The target was a ZSWIM1/3 RNaseH-like domain-containing protein from the wasp Nasonia vitripennis, possibly just one domain of it.

Target sequence: MMDKTKKQIIPQDLYNAFNENKDKYGNDIEAAIQLLKTKYEAKVEILEENSEFQGMYFSIPEMRQNMSKYPEVVCVESTYKIFNLRFSLMLFVIEDGEGRSQIVGVGILVSESRPIVKWLMECFKEDNLEAVKKTRGFISDKDLTERSVIREVFDWARLFICQFHTLRIFDREICPTKMKITKEEKENALRCLDSMVKSSYQMDYDNAHSKFISTAPKVIKDYFIKNWQDITDEWVKFKIFNLN

Starting minibinder, 69 residues: NEELKELLKKAKEKLKEGGFTDEVRELLDEVNEKIGGKMDIMTAIEILFLLKDGEASLDKAEEILEKYV

Modelled complex:
């Protein structure tokens, strides 16, 4: 009820205090913990090192219920400095029976170092111990640290790369200035890569791949071969689609 | 006010469609820019929950952010 009405209002004086000192010590974090626990009935875990905040994991009852109901595929999304904050936001997301994305766990991290990311993943695992045993696959971006941790903590589950993130990574990394390529060369390469990502059958993939190899500049091909060609099971549509 | 509400509405719709995509992140960054870059951790948590809540939560999210504008 509280999370579903217009009438839920954060007290203004509490909010003002946080704005003045949000970067210092655990005081802002302790107040956030209390608000989460009292207003949202959240389960909260904190990682500190040398009395300095390193990370927070939390979930609310609805999140745990949704995770229990739809545990088969978990998407892990991280966004650096969302809202221009000094923290990374890392979200555990599932798709419900109506195809809607539902957040089932939240991490707020000072950095995405391996120990902190591993701590967060263990928190999610422990928070949803029975449900996560039923998780068959994780979807994440291509970040090596995040993927390495997921493979370690959830070693029974398959690991995939989100289609939208895959295409965005291609667009970002195939940079005309840095690779010394023309805009047309980038666009042609991206068209081939898009066809590979969205392939419905192996033949569709092979045709797009052949065109890509035969037409793309060497610098683009080298990037693709180094980073993507050996892990097609993790980002090509028809290979992901057979998870269940 | 109305600009923030429209941004929050777009963010909520895109969040429902595809989760935290680059488009959603850009919309949320634009919200923060409209309030002068003053988003803090507590406000971010509250906004995140309200964006996952029902229709009425857009009005509440706008109220929370109006003090920065």
């Amino acid at each position: 009820m509280m999370d579903k009405t217009k009438k839920q209002i954060i007290p203004q004086d509490l909010y003002n205090a946080f704005n003045e000192n949000k970067d210092k010590y655990g005081n802002d974090i302790e107040a956030a913990i209390q608000l989460l626990k009292t207003k949202y009935e959240a389960k909260v875990e904190i990682l500190e090192e040398n009395s300095e905040f390193q990370g927070m994991y939390f979930s609310i009852p609805e999140m745990r219920q949704n995770m229990s109901k739809y545990p088969e595929v978990v998407c892990v999304e991280s966004t650096y400095k969302i809202f221009n904050l000094r923290f990374s936001l890392m979200l555990f997301v599932i798709e419900d029976g109506e195809g809607r994305s539902q957040i089932v766990g939240v991490g707020i991290l000072v950095s995405e170092s391996r120990p902190i990311v591993k701590w967060l993943m263990e928190c999610f695992k422990e928070d949803n111990l029975e449900a996560v045993k039923k998780t068959r696959g994780f979807i994440s971006d291509k970040d090596l640290t995040e993927r390495s941790v997921i493979r370690e903590v959830f070693d029974w589950a398959r690991l995939f790369i989100c289609q939208f993130h895959t295409l965005r990574i291609f667009d970002r990394e195939i940079c005309p200035t840095k690779m010394k390529i023309t805009k047309e060369e980038k666009e042609n390469a991206l068209r081939c890569l898009d066809s590979m990502v969205k392939s419905s059958y192996q033949m569709d993939y092979d045709n797009a791949h052949s065109k890509f190899i035969s037409t793309a500049p060497k610098v683009i091909k080298d990037y693709f071969i180094k980073n993507w060609q050996d892990i097609t099971d993790e980002w090509v549509k028809f290979k992901i689609f057979n998870l269940n | 006010n109305e600009e923030l509400k429209e941004l929050l509405k777009k963010a909520k719709e895109k969040l429902k469609e595809g989760g935290f995509t680059d488009e959603v992140r850009e919309l949320l960054d634009e919200v923060n820019e409209k309030i002068g870059g003053k988003m803090d951790i507590m406000t971010a948590i509250e906004i995140l929950f309200l964006l996952k809540d029902g229709e009425a939560s857009l009005d509440k999210a706008e109220e929370i952010l109006e003090k920065y504008v």

The site on the target was largely hydrophobic, spanning helix residues such as Ala32, Leu36 and Tyr40, strand residues such as Phe58, Leu91 and Ile103, and a loop carrying Ile82 and Phe83. It also held charged groups, including Lys39 and Arg168. The binder met it mainly through helices 2 and 3 and nearby loops.

All structures and outcomes here were computed; none came from an assay. Each mutant was made from, and compared with, the best design so far, called the template.

## Mutant 1: L28F

With L28F installed, the design was predicted to be an equivalent binder. In binder helix 2, Leu28 had rested against target Phe83. The new ring lay against neighbouring Ile82 instead, which binder Phe20 also reached. One hydrophobic contact seemed to substitute for another, and the template was kept.

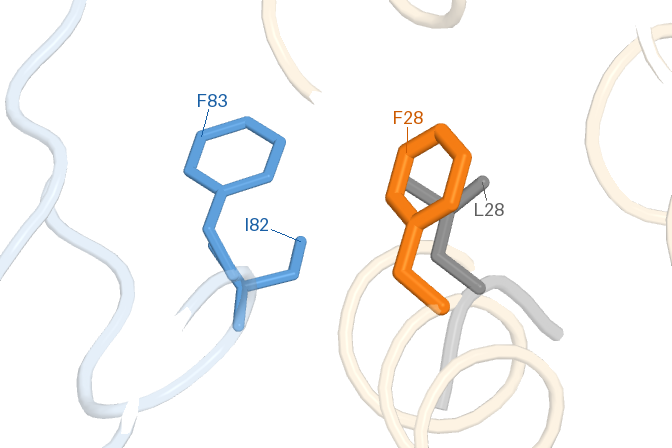
L28F beside target Ile82 and Phe83, with the old side chain in gray, the new one in orange and target residues in blue. Only one of the repeated predictions is pictured each time, with dashes for its possible hydrogen bonds; the text goes by what most predictions agree on, which may be fewer bonds.

## Mutant 2: D53Y

The binder bearing D53Y underperformed the template in the predictions. Asp53, in a binder loop, had made no steady contact with the target, and the tyrosine mutant could not be placed with confidence. The contacts did not explain the decline, and the mutation was dropped.

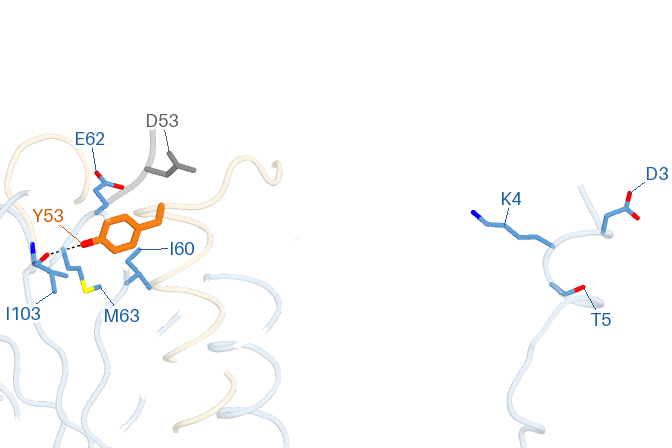
D53Y, shown with target residues including Ile60, Glu62, Met63 and Ile103.

## Mutant 3: E46L and K52R

The E46L/K52R variant was predicted to bind less tightly than the template and was set aside. In binder helix 3, Glu46 had formed a salt bridge with target Lys39 and a hydrogen bond with target Tyr40, while Lys52 had leaned on target Ile103. Leucine could form neither polar bond, a plausible cost, but no reliable pose emerged and the two mutations were not separated.

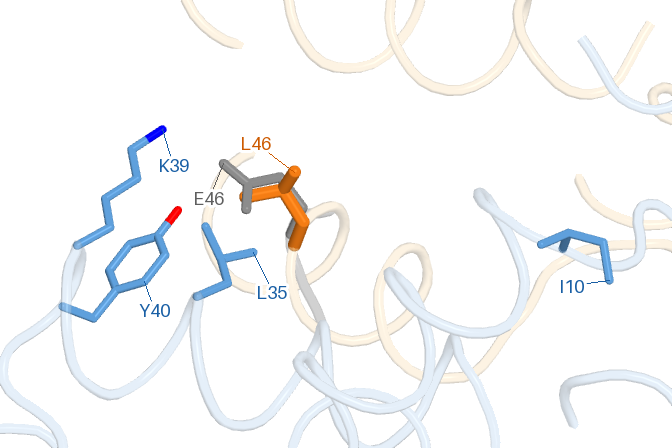
E46L, shown with target Ile10, Leu35, Lys39 and Tyr40.

## Mutant 4: K60L

The modelled interaction between the target and the K60L variant was essentially unaffected. Neither side chain at this position in binder helix 4 held a steady target contact. The pose shifted and brought binder Thr21 against target Phe164, without evident benefit, so the template stood.

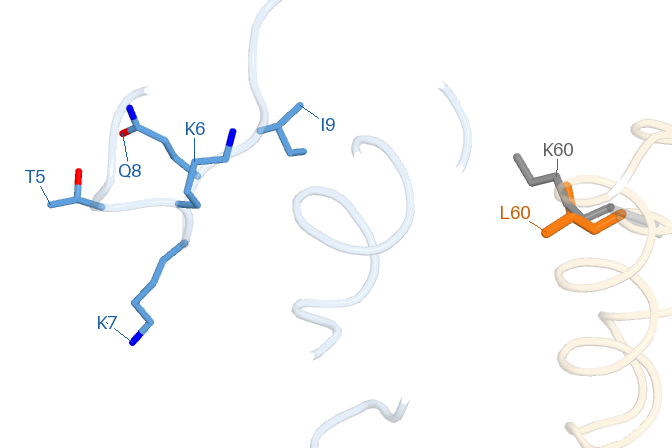
K60L, shown with the target stretch from Thr5 to Ile9.

## Mutant 5: D59L

According to the structural model, D59L left binding about the same. This helix 4 position also lacked a steady partner before and after. In a shifted pose, binder Phe20 and Leu28 met target Ile82, and binder Arg25 hydrogen-bonded to target Thr79. The added contacts did not amount to a better design, and the mutation was not kept.

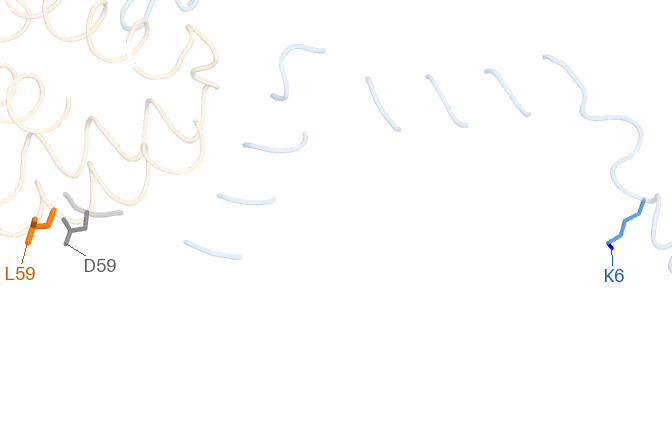
D59L, shown with target Lys6.

## Mutant 6: F49I and A56I

With F49I and A56I installed, the design was predicted to be a far inferior binder and was discarded. Phe49 of binder helix 3 had nestled among target Tyr40, Phe58, Ile60 and Met63, whereas Ala56 of helix 4 had no steady partner. A smaller, branched isoleucine might have filled the ring's space poorly, but the mutant's pose was uncertain and A56I could have contributed.

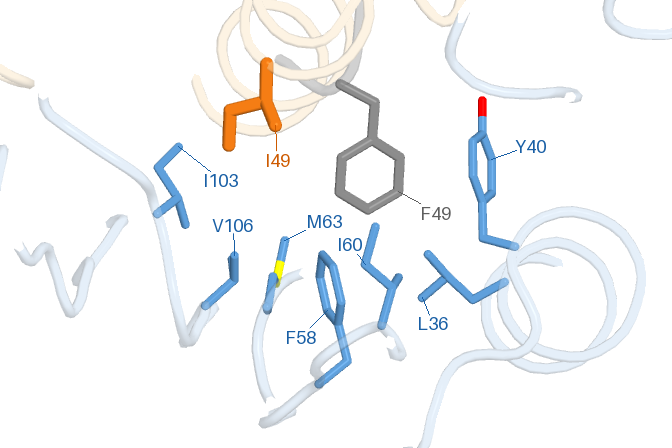
F49I laid onto the earlier design's pose, with target residues including Tyr40, Phe58, Ile60 and Met63.

## Mutant 7: E46M

The binder bearing E46M was computed to underperform the template, which was retained. No dependable pose was found. This time binder Glu46 had been changed alone, and methionine offered length and flexibility without a carboxylate. That suggested that the bonds to target Lys39 and Tyr40 were worth more than extra hydrophobic surface.

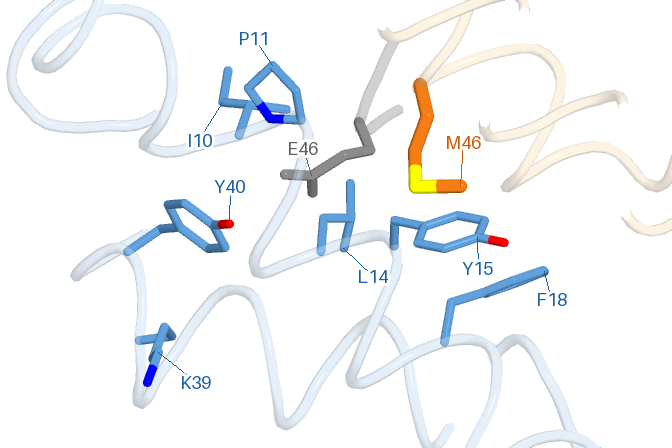
E46M, shown with target residues including Leu14, Phe18, Lys39 and Tyr40.

## Mutant 8: R25F and K38T

The R25F/K38T variant was predicted to bind more tightly and became the template. Arg25 of binder helix 2 had touched target Thr79 while lying near the like charge of target Arg168. Phenylalanine kept the contact and removed the charge. Binder loop position 38 had no steady partner as either residue.

The pose shifted, adding a contact from binder Phe20 to target Ser101 and a hydrogen bond from binder Lys52 to target Gln102. Relief of repulsion was a reasonable explanation, although neither mutation was tested alone.

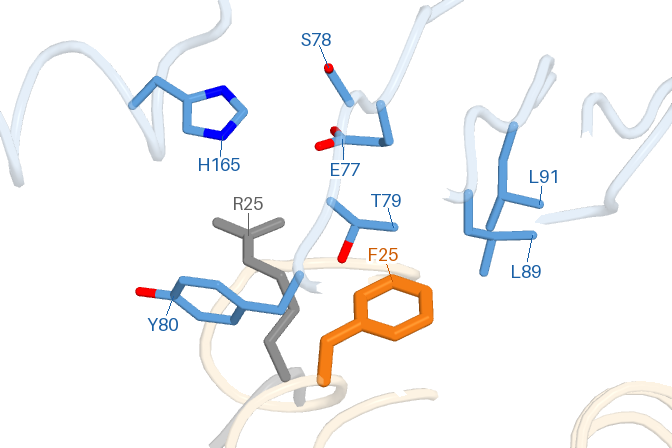
R25F, shown with target residues including Glu77, Thr79, Leu89 and Leu91.

## Mutant 9: E23R and L28A

The predicted interaction between the target and the E23R/L28A variant suffered greatly, and the pair was dropped. Neither position in binder helix 2 had a steady target contact in this template, and the mutant's placement was unreliable, so the contacts gave no explanation. The charge reversal or a loss of packing within the binder might have been responsible.

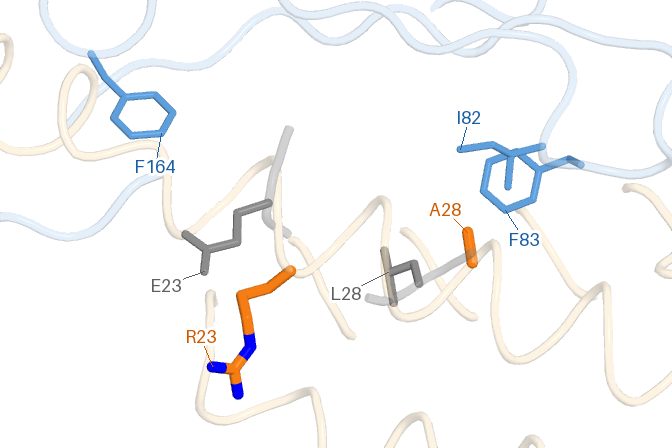
L28A and E23R, shown with target Ile82, Phe83 and Phe164.

## Mutant 10: K52Q

According to the structural model, K52Q increased binding. Lys52 of binder helix 3 had hydrogen-bonded to target Gln102. Glutamine instead bonded to the backbone of target Ile103 and lay against that residue. Its neutral amide, able to donate and accept hydrogen bonds, appeared well suited to this strand. The mutant became the template.

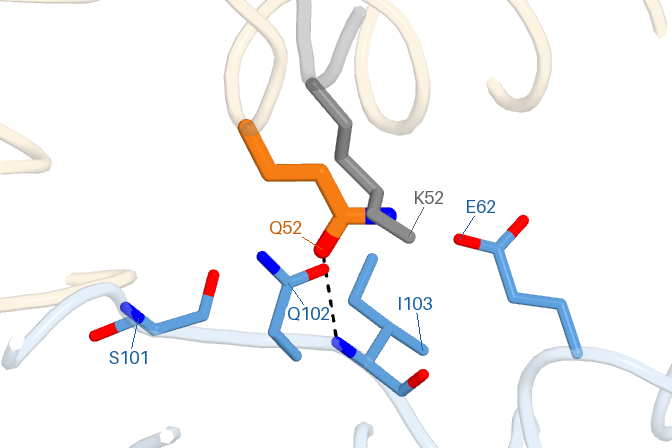
K52Q, shown with target Glu62, Ser101, Gln102 and Ile103.

## Mutant 11: E46V and D53W

With E46V and D53W installed, the design was expected to be a much poorer binder and was not retained. Valine could not reproduce the bonds from binder Glu46 to target Lys39 and Tyr40, and tryptophan replaced binder Asp53, which had no steady partner. No trustworthy pose resulted. Both mutations resembled earlier unfavorable ones, so either or both could have been at fault.

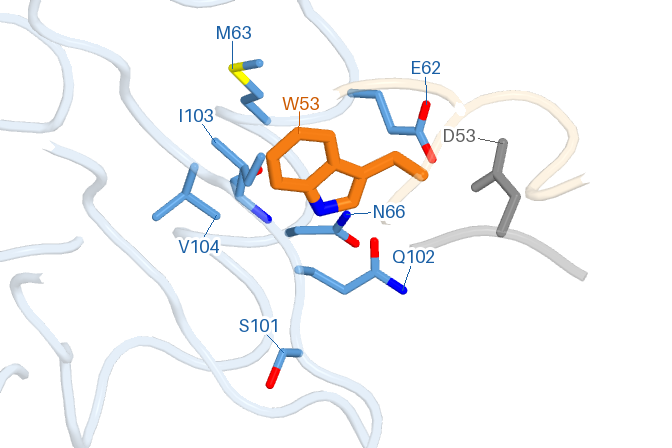
D53W laid onto the earlier design's pose, with target residues including Glu62, Met63, Asn66 and Gln102.

## Mutant 12: F20L

The binder bearing F20L fell short of the template in the predictions and was dropped. From its loop, binder Phe20 had spread across target Glu77, Leu91, Val93, Ser101 and Ile103. Leucine reached only Val93 and Ile103. Among other changes, binder Gln52 moved its backbone hydrogen bond from target Ile103 to Ser101. The broad ring probably covered these strands better.

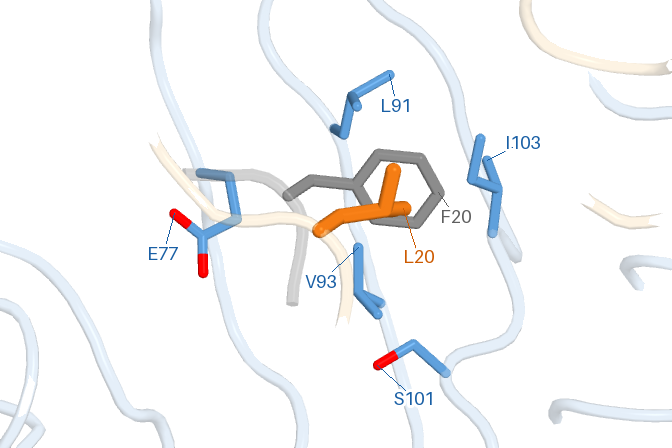
F20L, shown with target Glu77, Leu91, Val93, Ser101 and Ile103.

## Mutant 13: D22E

The D22E variant was predicted to bind about as tightly as the template, which stayed in place. Asp22 of binder helix 2 had both packed against target Arg168 and formed a salt bridge with it. Glutamate kept only the bridge, while binder Asp29 gained contact with target Ile82. The charge pairing apparently tolerated either length.

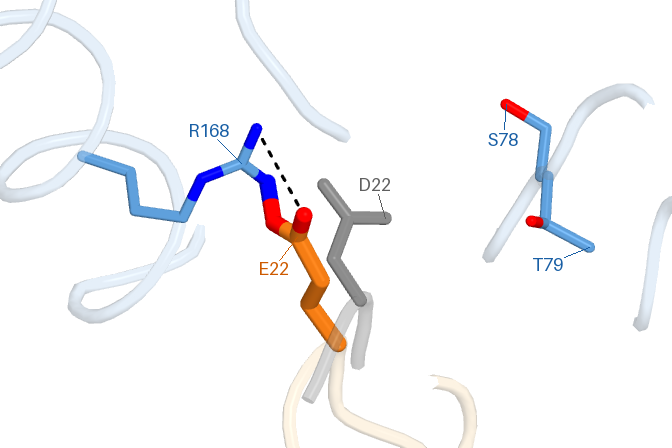
D22E, shown with target Ser78, Thr79 and Arg168.

## Mutant 14: M42A

The computed interaction between the target and the M42A variant benefited, making this the new template. Met42 of binder helix 3 had touched target Ala32, Leu35, Leu36 and Tyr40, whereas alanine touched only Ala32.

Elsewhere, binder Glu26 and Asp29 came against target Lys81, and binder Asn32 hydrogen-bonded to the backbone of target Ile82. Binder Leu28 lost target Phe83, and binder Ile41 lost target Leu85. Removing bulk may have let helix 2 settle more favorably against the target loop.

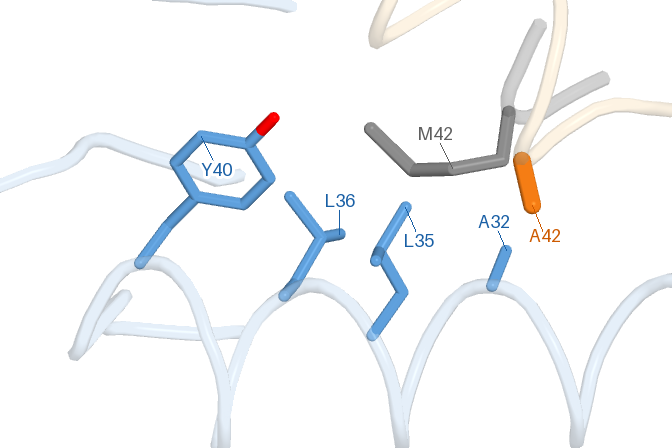
M42A, shown with target Ala32, Leu35, Leu36 and Tyr40.

## Mutant 15: I45F

According to the structural model, I45F decreased binding, so the template was kept. Ile45 of binder helix 3 had fitted against target Leu36, Phe58 and Ile108. Phenylalanine gave up Leu36 and reached target Leu89 and Val106, but the recently gained contacts with target Lys81 and the Ile82 backbone disappeared. The larger ring may have altered how the binder sat.

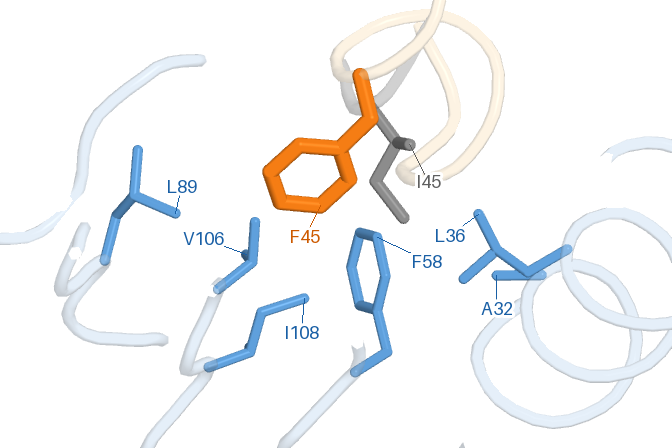
I45F, shown with target residues including Leu36, Phe58, Leu89, Val106 and Ile108.

## Mutant 16: G19N

With G19N installed, the design was predicted to be a far weaker binder and was rejected. Gly19, in a binder loop, had only grazed target Ser101. Asparagine hydrogen-bonded to it, yet the helix 2 contacts with target Lys81 and the Ile82 backbone were lost. Glycine's small size or backbone freedom may have mattered more than the new bond.

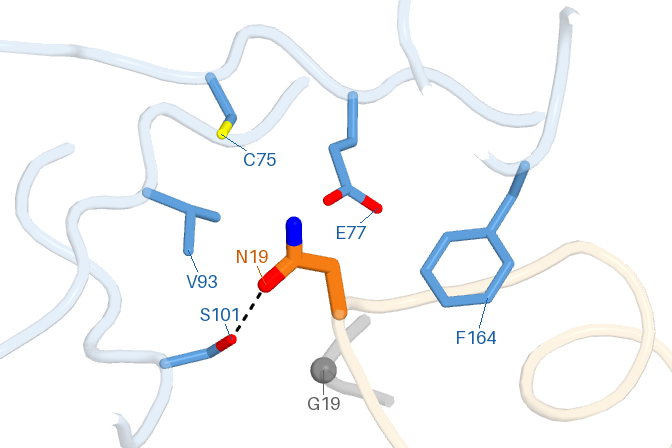
G19N, shown with target residues including Glu77, Val93 and Ser101.

## Mutant 17: F25L and I41V

The binder bearing F25L and I41V was modelled as underperforming the template and was not carried forward. Binder Phe25 had touched target Thr79, Ile82 and Leu91, while leucine met the more polar Glu77, Ser78 and Thr79. In binder helix 3, shortening Ile41 to valine lost target Ile29 and Ile108.

Among other shifts, binder Asp22 approached the like charge of target Glu77, and binder Glu46 lost its hydrogen bond to target Tyr40. Reduced hydrophobic contact was a likely cost, though it could not be assigned to one mutation.

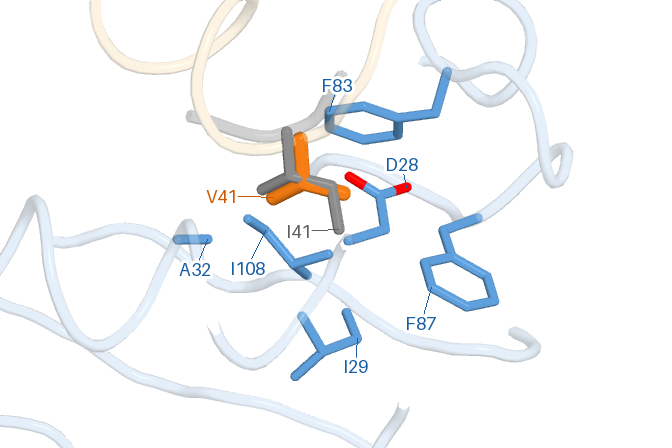
I41V, shown with target Asp28, Ile29, Ala32, Phe83, Phe87 and Ile108.

## Mutant 18: E46D

The E46D variant was predicted to bind less tightly than the template and was set aside. Binder Asp46 kept the salt bridge to target Lys39 and the hydrogen bond to target Tyr40, but no longer packed against that tyrosine. Binder helix 2 also lost its salt bridge to target Arg168 and contacts with target Lys81 and Ile82. Holding the same bonds with a shorter side chain may have displaced the rest of the binder.

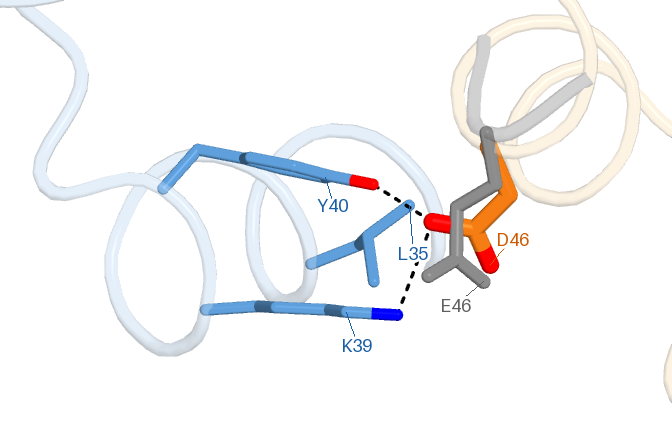
E46D, shown with target Leu35, Lys39 and Tyr40.

## Final design and lessons

The best design was mutant 14, carrying R25F, K38T, M42A and K52Q. It was predicted to be far better than the starting binder, and its interface was modelled with confidence.

Final sequence: NEELKELLKKAKEKLKEGGFTDEVFELLDEVNEKIGGTMDIATAIEILFLLQDGEASLDKAEEILEKYV

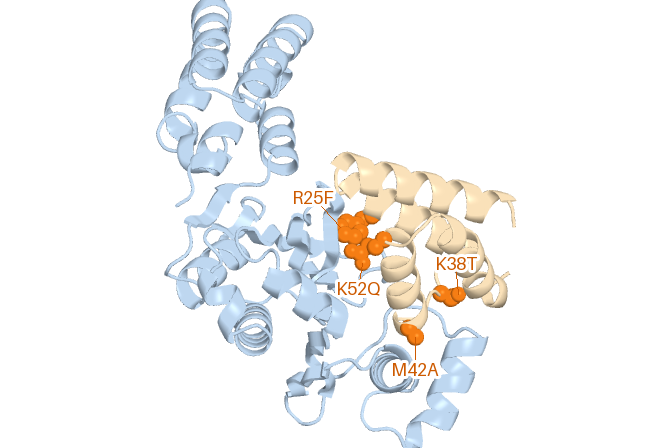
The whole final complex, with the target in pale blue, the binder in pale orange and side chains that differ from the start as orange spheres.

The predictions favored a hydrophobic face with carefully sized side chains. Binder Phe20 covered the strands around target Val93 better than leucine, Ile45 suited the patch at target Phe58 better than phenylalanine, and Ala42 did better than methionine opposite target Ala32. Binder Phe25, Ile41 and Phe49 completed this face, although they were changed only in double mutants.

Around it, the predictions favored well-matched polar groups: a full-length glutamate at binder position 46 for target Lys39 and Tyr40, and glutamine at binder position 52 for the backbone of target Ile103. Either acid at binder position 22 paired with target Arg168. Binder Glu26, Asp29 and Asn32 engaged the target loop from Lys81 to Asn84, and several poorer mutants lost contacts there.

The predictions disfavored hydrophobic or shorter replacements for binder Glu46, asparagine in place of Gly19, an aromatic residue at position 53 and, more tentatively, a positive charge at position 25. Leucine at binder position 59 or 60 brought no advantage. A new local contact was no guarantee of tighter predicted binding, especially when contacts elsewhere were lost.